Target, a tetratricopeptide repeat protein from an unclassified Myxococcus: MRLEREGQVDRAIDVLTRAIAQAPEAAVLYSKLALILVHQRKDYRRAVELLERAVALEPNHPVFQQNLLKVTGLAAASPGPRKEEKRGLFARLTGRRS

Starting binder, a nanobody numbered sequentially along its chain: QVQLVESGGALVQPGGSLRLSCAASGFTSPPVFVRWYRQAPGKEREWVAGMFIRSGSTSYEDSVKGRFTISRDDARNTVYLQMNSLKPEDTAVYYCNVKTKNQYWGQGTQVTVSS

In silico complex, binder last:
């Protein structure tokens, strides 16, 4: 049922949020929460922030890097504020997107 | 062709400063981050500093925090690493690294901190 599924997703978000408060340097927790937000809420902006935290905590982790790349692409394709020109290096790749 | 060209490496005395540059060209997809790594003789390559392109957020390895600063010049497609209070332990080849769908590396620039 949709309401039961929404409740299960909200519980998972709550569990991960509390786990992060108890272990703020456990990079995998940020990645897990980010993926829930991507798949269940399509909240790509918050997911990018969480994945950046995971990548900053474990800079060489290939899965975190790959997930950040994927979700950053989803965030850029979403309706909403776009800040590509202001952010810098390679921001002027717009001609190739067509 | 994707190219990353590091420059600015030099011999410098302890306590000195140096600015490294990474000039980027030829990218066909947006990068996610840019980083500096370094490799001292006989050691594995280690991460030093990074910047996430979308957010501009920066991060540093503990031993360089407060001494090194990553920055960028969008008009020149160039990333910098400002290195202050240099120590002999900072002696290494420094590499620029950019992540898109692929990982790209420059050829490196030698920094030597010695009396």
């Amino acid at each position: 049922m949709r309401l039961e599924r929404e409740g299960q997703v909200d519980r998972a978000i709550d569990v991960l949020t509390r786990a992060i408060a108890q272990a703020p340097e456990a990079a995998v927790l940020y990645s897990k929460l980010a993926l829930i937000l991507v798949h269940q809420r399509k909240d790509y902006r918050r997911a990018v922030e969480l994945l950046e935290r995971a990548v900053a905590l474990e800079p060489n982790h290939p899965v975190f890097q790959q997930n950040l790349l994927k979700v950053t692409g989803l965030a850029a394709a979403s309706p909403g504020p776009r800040k590509e020109e202001k952010r810098g290096l390679f921001a002027r790749l717009t001609g190739r997107r067509s | 062709q994707v190219q990353l060209v590091e420059s600015g490496g030099a011999l410098v005395q302890p306590g000195g400063s140096l600015r490294l540059s990474c000039a980027a060209s030829g990218f066909t997809s947006p990068p996610v981050f840019v980083r500096w790594y370094r490799q001292a003789p006989g050691k594995e390559r280690e991460w030093v500093a990074g910047m996430f392109i979308r957010s501009g957020s920066t991060s540093y390895e503990d031993s360089v925090k407060g001494r090194f600063t990553i920055s960028r010049d969008d008009a020149r497609n160039t990333v910098y690493l400002q290195m202050n209070s240099l120590k002999p332990e900072d002696t290494a080849v420094y590499y620029c690294n950019v992540k898109t769908k692929n990982q790209y590396w420059g050829q490196g620039t030698q920094v030597t901190v010695s009396s």

The site spans target helices around E52 and L68, a loop bearing P59 and N60, and a C-terminal stretch around F90. The nanobody initially meets it with all three CDR loops and some framework residues. All structures and binding effects here are computed estimates that would need testing by experiment.

Each variant is compared with the working design, the best so far. Residues belong to the binder unless marked as the target's.

Problem. Does S29→G/P31→A/S55→E disrupt association with the target?

Solution. Yes, severely by prediction, with no reliable pose. In CDR1, S29 has no steady contact and P31 rests on target F90. S55 in CDR2 hydrogen-bonds to target E52, so a glutamate there may bring like charges together.

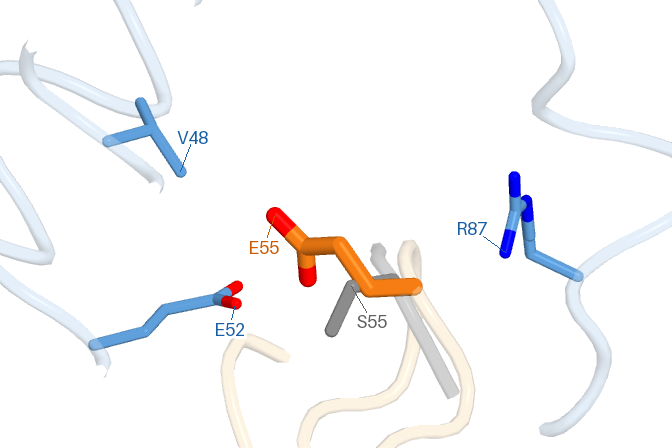
S55→E overlaid on the earlier pose near target V48, E52 and R87, with the old side chain gray, the new orange and the target blue. Dashes in these pictures mark polar contacts in a single prediction; the discussion ignores those that don't recur across predictions.

Problem. Verdict on P31→I/R54→D/T100→G?

Solution. Predicted to be strongly detrimental, leaving the placement uncertain. P31 is again replaced, while R54 in CDR2 only grazes target R45 and V48, among others, and T100 in CDR3 grazes target L69. Aspartate may sit poorly near acidic target E52.

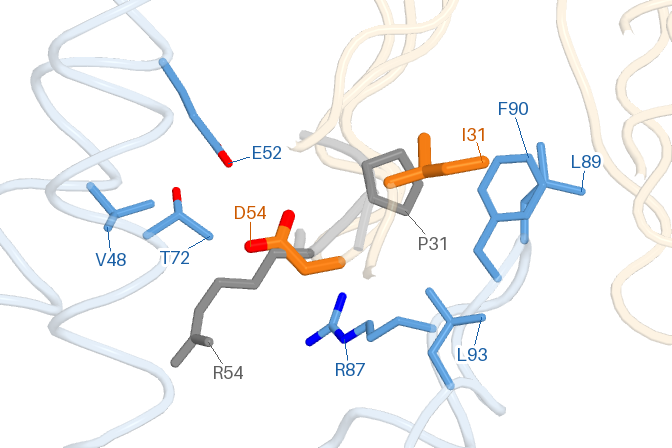
R54→D/P31→I overlaid on the earlier pose near target V48, E52 and F90.

Problem. If you tried P30→S/R54→F/K101→V, what would you anticipate for binding?

Solution. A predicted improvement, and this becomes the working design. F54 packs against target R45 and V48, which arginine only brushed. A ring plausibly suits these greasy carbons and avoids pairing positive charges, though the credit is shared. S30 newly grazes target L93, and V101 grazes target L69 as lysine did. V32 gains target T72 and I53 gains target F90, while Y37 loses its hydrogen bond to target N60.

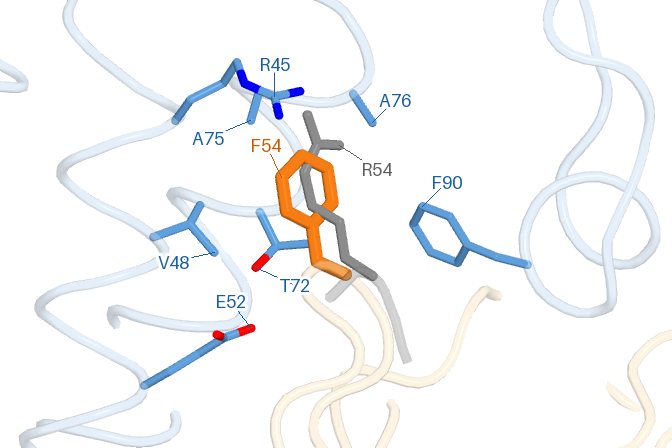
R54→F beside target R45, V48 and E52.

Problem. Does V32→M/S55→D/T100→V disrupt association?

Solution. Yes, the prediction worsens sharply and yields no dependable pose. V32 in CDR1 nestles against target L68, L69 and T72, where methionine may be too long. Aspartate at 55 again risks repelling target E52.

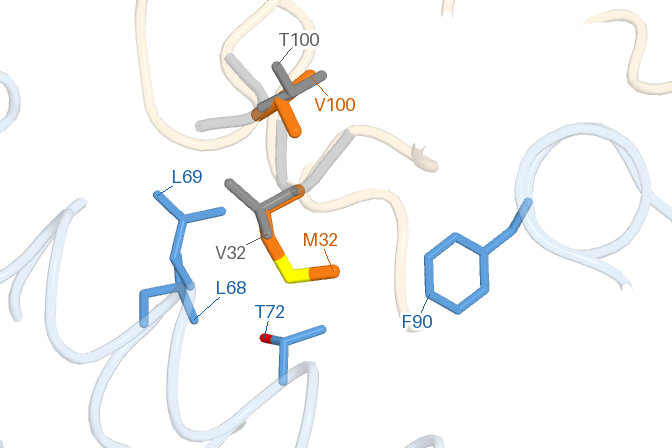
V32→M/T100→V overlaid on the earlier pose near target L68, L69 and T72.

Problem. Verdict on S30→L/F52→W/I53→Y?

Solution. Highly detrimental in the model, which cannot place the binder confidently. F52 in CDR2 lies against target E52, V55, A56 and L68, and I53 against target F90. Enlarging both neighbors may overfill the space.

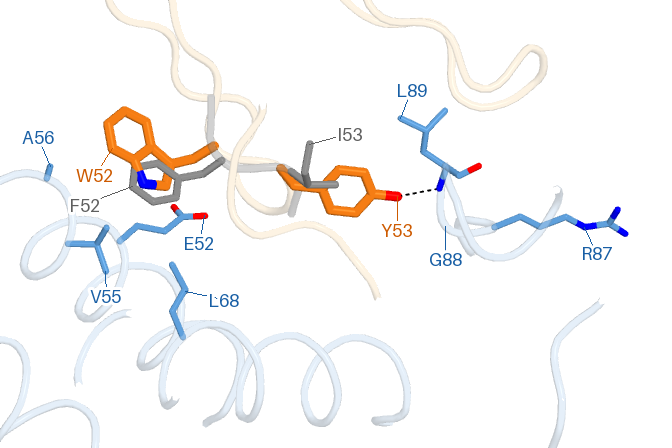
F52→W/I53→Y with target E52, V55, A56 and L68.

Problem. What would you anticipate from S29→D/V32→T/F33→L?

Solution. A steep predicted decline, with no trustworthy pose. Threonine keeps valine's shape but brings a hydroxyl toward target L68 and L69, while leucine removes the ring resting on target Q65. Either could be costly.

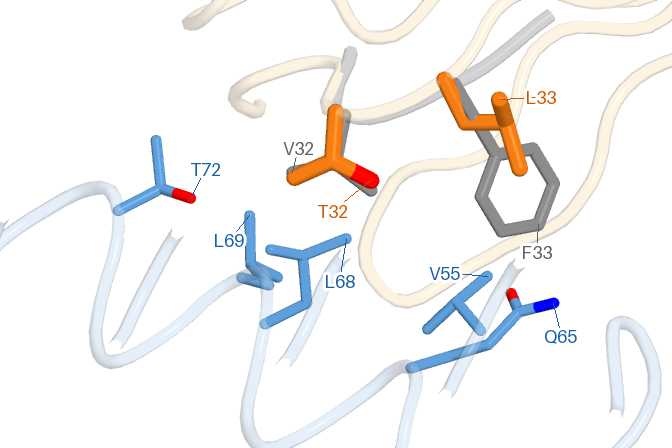
V32→T/F33→L with target Q65, L68 and L69.

Problem. Does T28→I/T100→S disrupt association?

Solution. No, association is predicted to be promoted, making this the working design. T28 in CDR1 has no steady partner, but in a shifted pose I28 packs on target F90 and forms a backbone-to-backbone hydrogen bond with it. F27 gains target A91, I53 moves from target F90 to L89, and R72 gains that leucine as N77 loses it. S100 still just brushes target L69. A firmer hold on the C-terminal stretch may explain the gain.

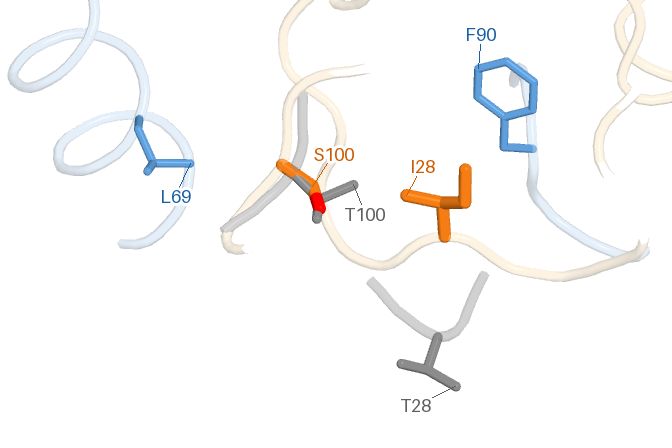
T28→I/T100→S near target L69 and F90, with the old binder overlaid on the new pose.

Problem. Verdict on I28→T/V34→K/I53→A?

Solution. Very detrimental by prediction, and no pose is convincing. I28 and V34 of CDR1 pack on target F90, and I53 on target L89, so three hydrophobic contacts with one stretch are put at risk together.

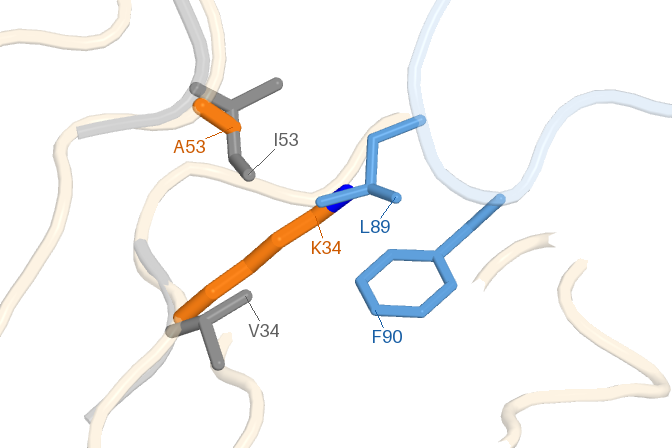
I53→A/V34→K overlaid on the earlier pose near target L89 and F90.

Problem. If you tried just V34→K/I53→A, what would you anticipate?

Solution. A predicted decline, though a milder one. K34 gives up target F90, and A53 leaves target L89 and merely skims target E52. The pose shifts, giving F33 contacts with target V55 and L68, but A24, F27 and the I28 backbone lose their holds on target F90 and A91. Keeping I28 apparently softens the damage in this combination.

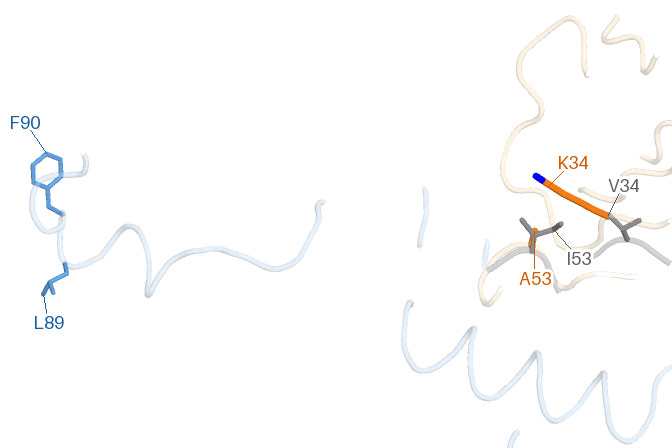
I53→A/V34→K with target L89 and F90.

Problem. Does F52→Y/I53→G/V101→L disrupt association?

Solution. Yes, greatly in the model. Of phenylalanine's four partners, Y52 keeps only target V55, perhaps because its hydroxyl fits poorly. G53 loses target L89, and L101 has no steady contact. In the shifted pose F33 gains target L69, but R35 in CDR1 loses both packing and a hydrogen bond with target P59, and I28 loses its backbone bond.

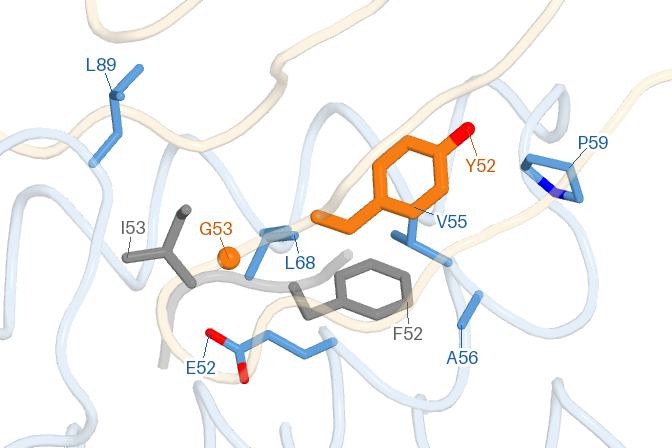
F52→Y/I53→G with target V55, A56, L68 and L89.

Problem. Verdict on V32→G/I53→R/F54→M?

Solution. Predicted to be heavily detrimental, with the pose unresolved. Glycine offers target L68 and L69 no side chain, and arginine puts charge by target L89. Methionine lacks the flat ring that now covers target R45, V48 and E49. All three could contribute.

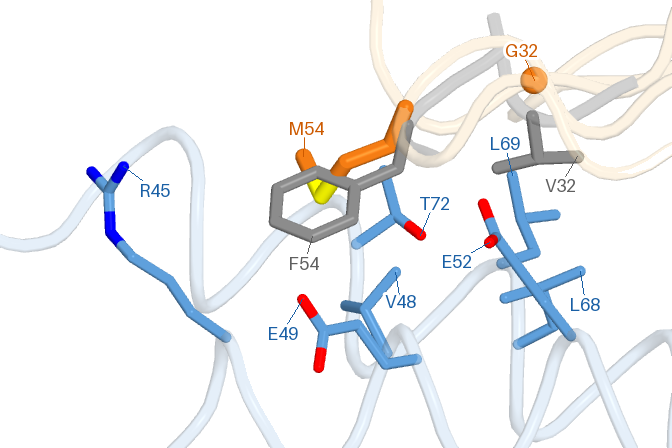
F54→M/V32→G overlaid on the earlier pose near target R45, V48, L68 and L69.

Problem. What would you anticipate from F52→I/I53→G/S55→G?

Solution. A large predicted decline, without a credible pose. CDR2 gives up the ring against target V55 and L68, the side chain against target L89 and the hydroxyl bonded to target E52. Two glycines may also loosen the loop.

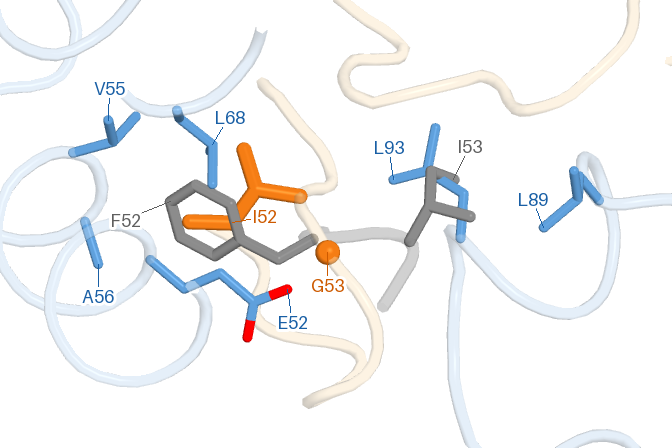
F52→I/I53→G with target E52, V55, L68 and L89.

Problem. Does F27→V/F33→H/R35→Y disrupt association?

Solution. Yes, the model strongly disfavors it and settles on no pose. F27 rests on target A91 and F33 on target Q65, and R35 hydrogen-bonds to the backbone of target P59. Tyrosine probably cannot reproduce arginine's flexible reach, though the other substitutions may matter as much.

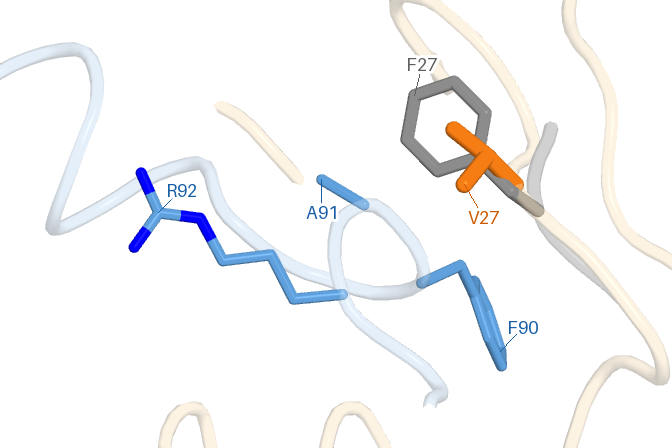
F27→V beside target F90, A91 and R92.

Problem. Verdict on F52→Y/F54→R?

Solution. Strongly detrimental by prediction, leaving no reliable placement. Tyrosine again adds a hydroxyl by target V55 and L68, and arginine returns positive charge near target R45. The starting binder finds a pose with R54, so suspicion falls on Y52 or the combination.

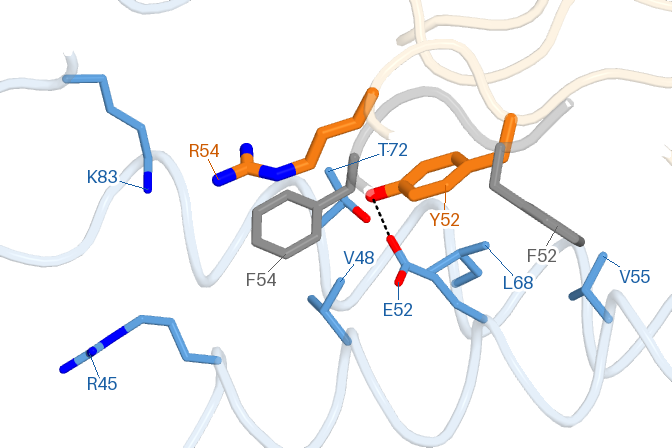
F52→Y/F54→R with target R45, V48, V55 and L68.

Problem. If you tried F33→T/F52→Y/S55→N, what would you anticipate?

Solution. A major predicted decline, with the binder's position in doubt. Y52 recurs, and threonine removes the ring against target Q65. S55 bonds to target E52 through both backbone and side chain, a geometry that the longer asparagine may not match.

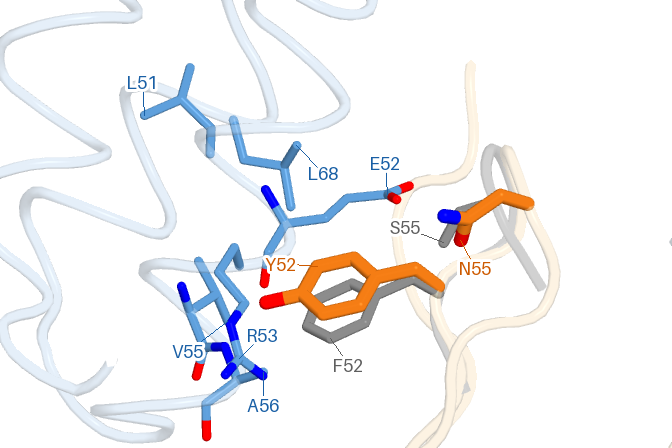
F52→Y/S55→N overlaid on the earlier pose near target E52, V55 and L68.

Problem. Does F33→N/I53→L disrupt association?

Solution. Yes, badly in the prediction. N33 only skims target Q65, and L53 loses target L89, suggesting that shape matters as well as hydrophobicity. R35 also lets go of target P59, and I28 loses its backbone bond to target F90.

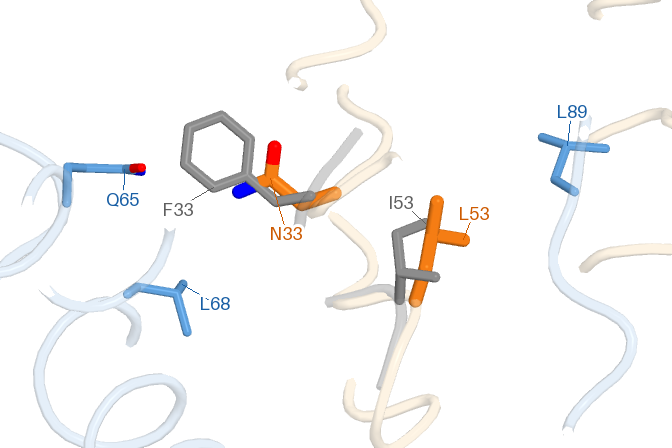
F33→N/I53→L with target Q65, L68 and L89.

Problem. Verdict on I28→T/V34→K/K99→A?

Solution. Predicted to be beneficial, so it becomes the working design. A99 in CDR3 packs on target L69, which lysine only grazed. T28 and K34 have no steady contacts, and A24 and F27 also release the C-terminal stretch. In the shifted pose F33 moves from target Q65 to L68, R35 gains a hydrogen bond to target Q65, and Y37 regains its bond to target N60.

The same I28→T/V34→K pair fares far worse with I53→A, so keeping I53, adding A99 or both makes the difference. A small, uncharged residue at 99 may let the binder settle closer to the helices.

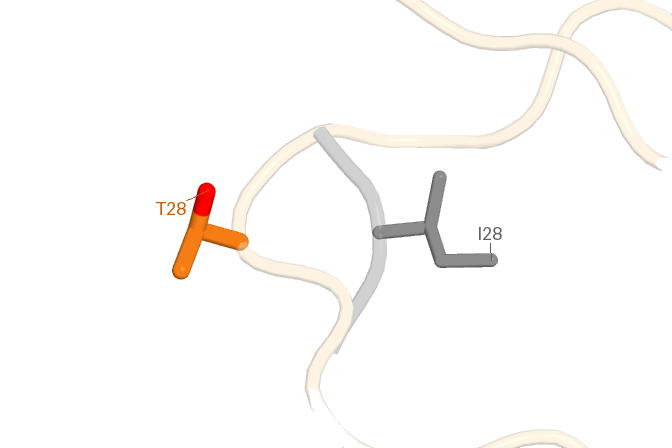
I28→T, with the old binder overlaid on the new pose and no target residue near enough to draw.

Problem. What would you anticipate from V32→Y/S55→Y/V101→S?

Solution. A sharp predicted decline, with no dependable pose. Tyrosines replace two small residues, one against target L68, L69 and T72 and one bonded to target E52, so crowding is a likely cause. V101 has only a glancing contact with target L69 to lose.

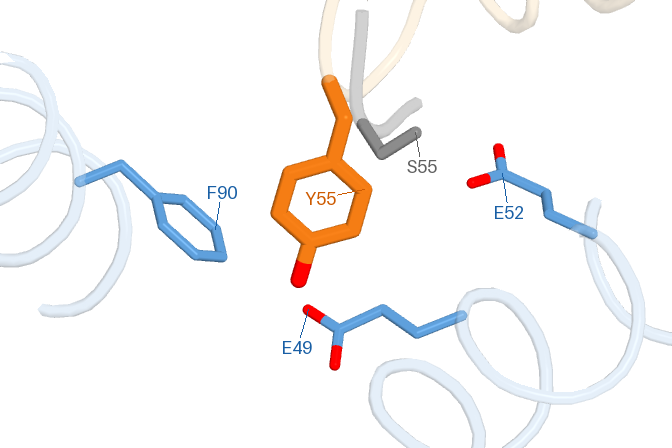
S55→Y overlaid on the earlier pose near target E49, E52 and F90.

The best design overall is the one reached with I28→T/V34→K/K99→A. It has a confidently modelled interface and far better predicted binding than the start, from which it differs by P30→S/V34→K/R54→F/K99→A/T100→S/K101→V.

Final binder: QVQLVESGGALVQPGGSLRLSCAASGFTSSPVFKRWYRQAPGKEREWVAGMFIFSGSTSYEDSVKGRFTISRDDARNTVYLQMNSLKPEDTAVYYCNVASVNQYWGQGTQVTVSS

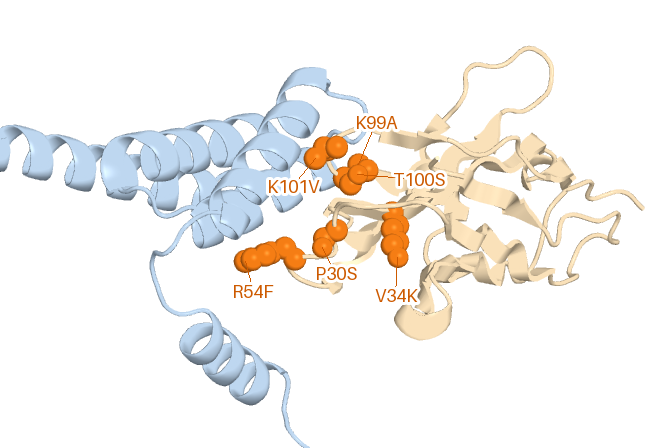
The final complex, with the target pale blue, the binder pale orange and side chains that differ from the start as orange spheres.

The predictions favor hydrophobic coverage of the target's helices: phenylalanine at 52 against target V55, A56 and L68, another at 54 over target R45, V48 and E49, and a third at 33 on target L68. Compact nonpolar residues suit the rest, with V32 on target L68, L69 and T72 and A99 on target L69. Around this core, S55 and the F54 backbone hydrogen-bond to target E52, R35 to target Q65 and the P59 backbone, Y37 to target N60, and Q103 to target Q65, while W47 packs on target P59. Contact with target F90 appears dispensable.

The predictions disfavor acidic or bulky residues at 55, larger or more polar residues at 32, and replacement of F33, F52 or I53, although the final contacts do not explain the preference for I53. Because substitutions come in groups, these preferences are inferred from combinations.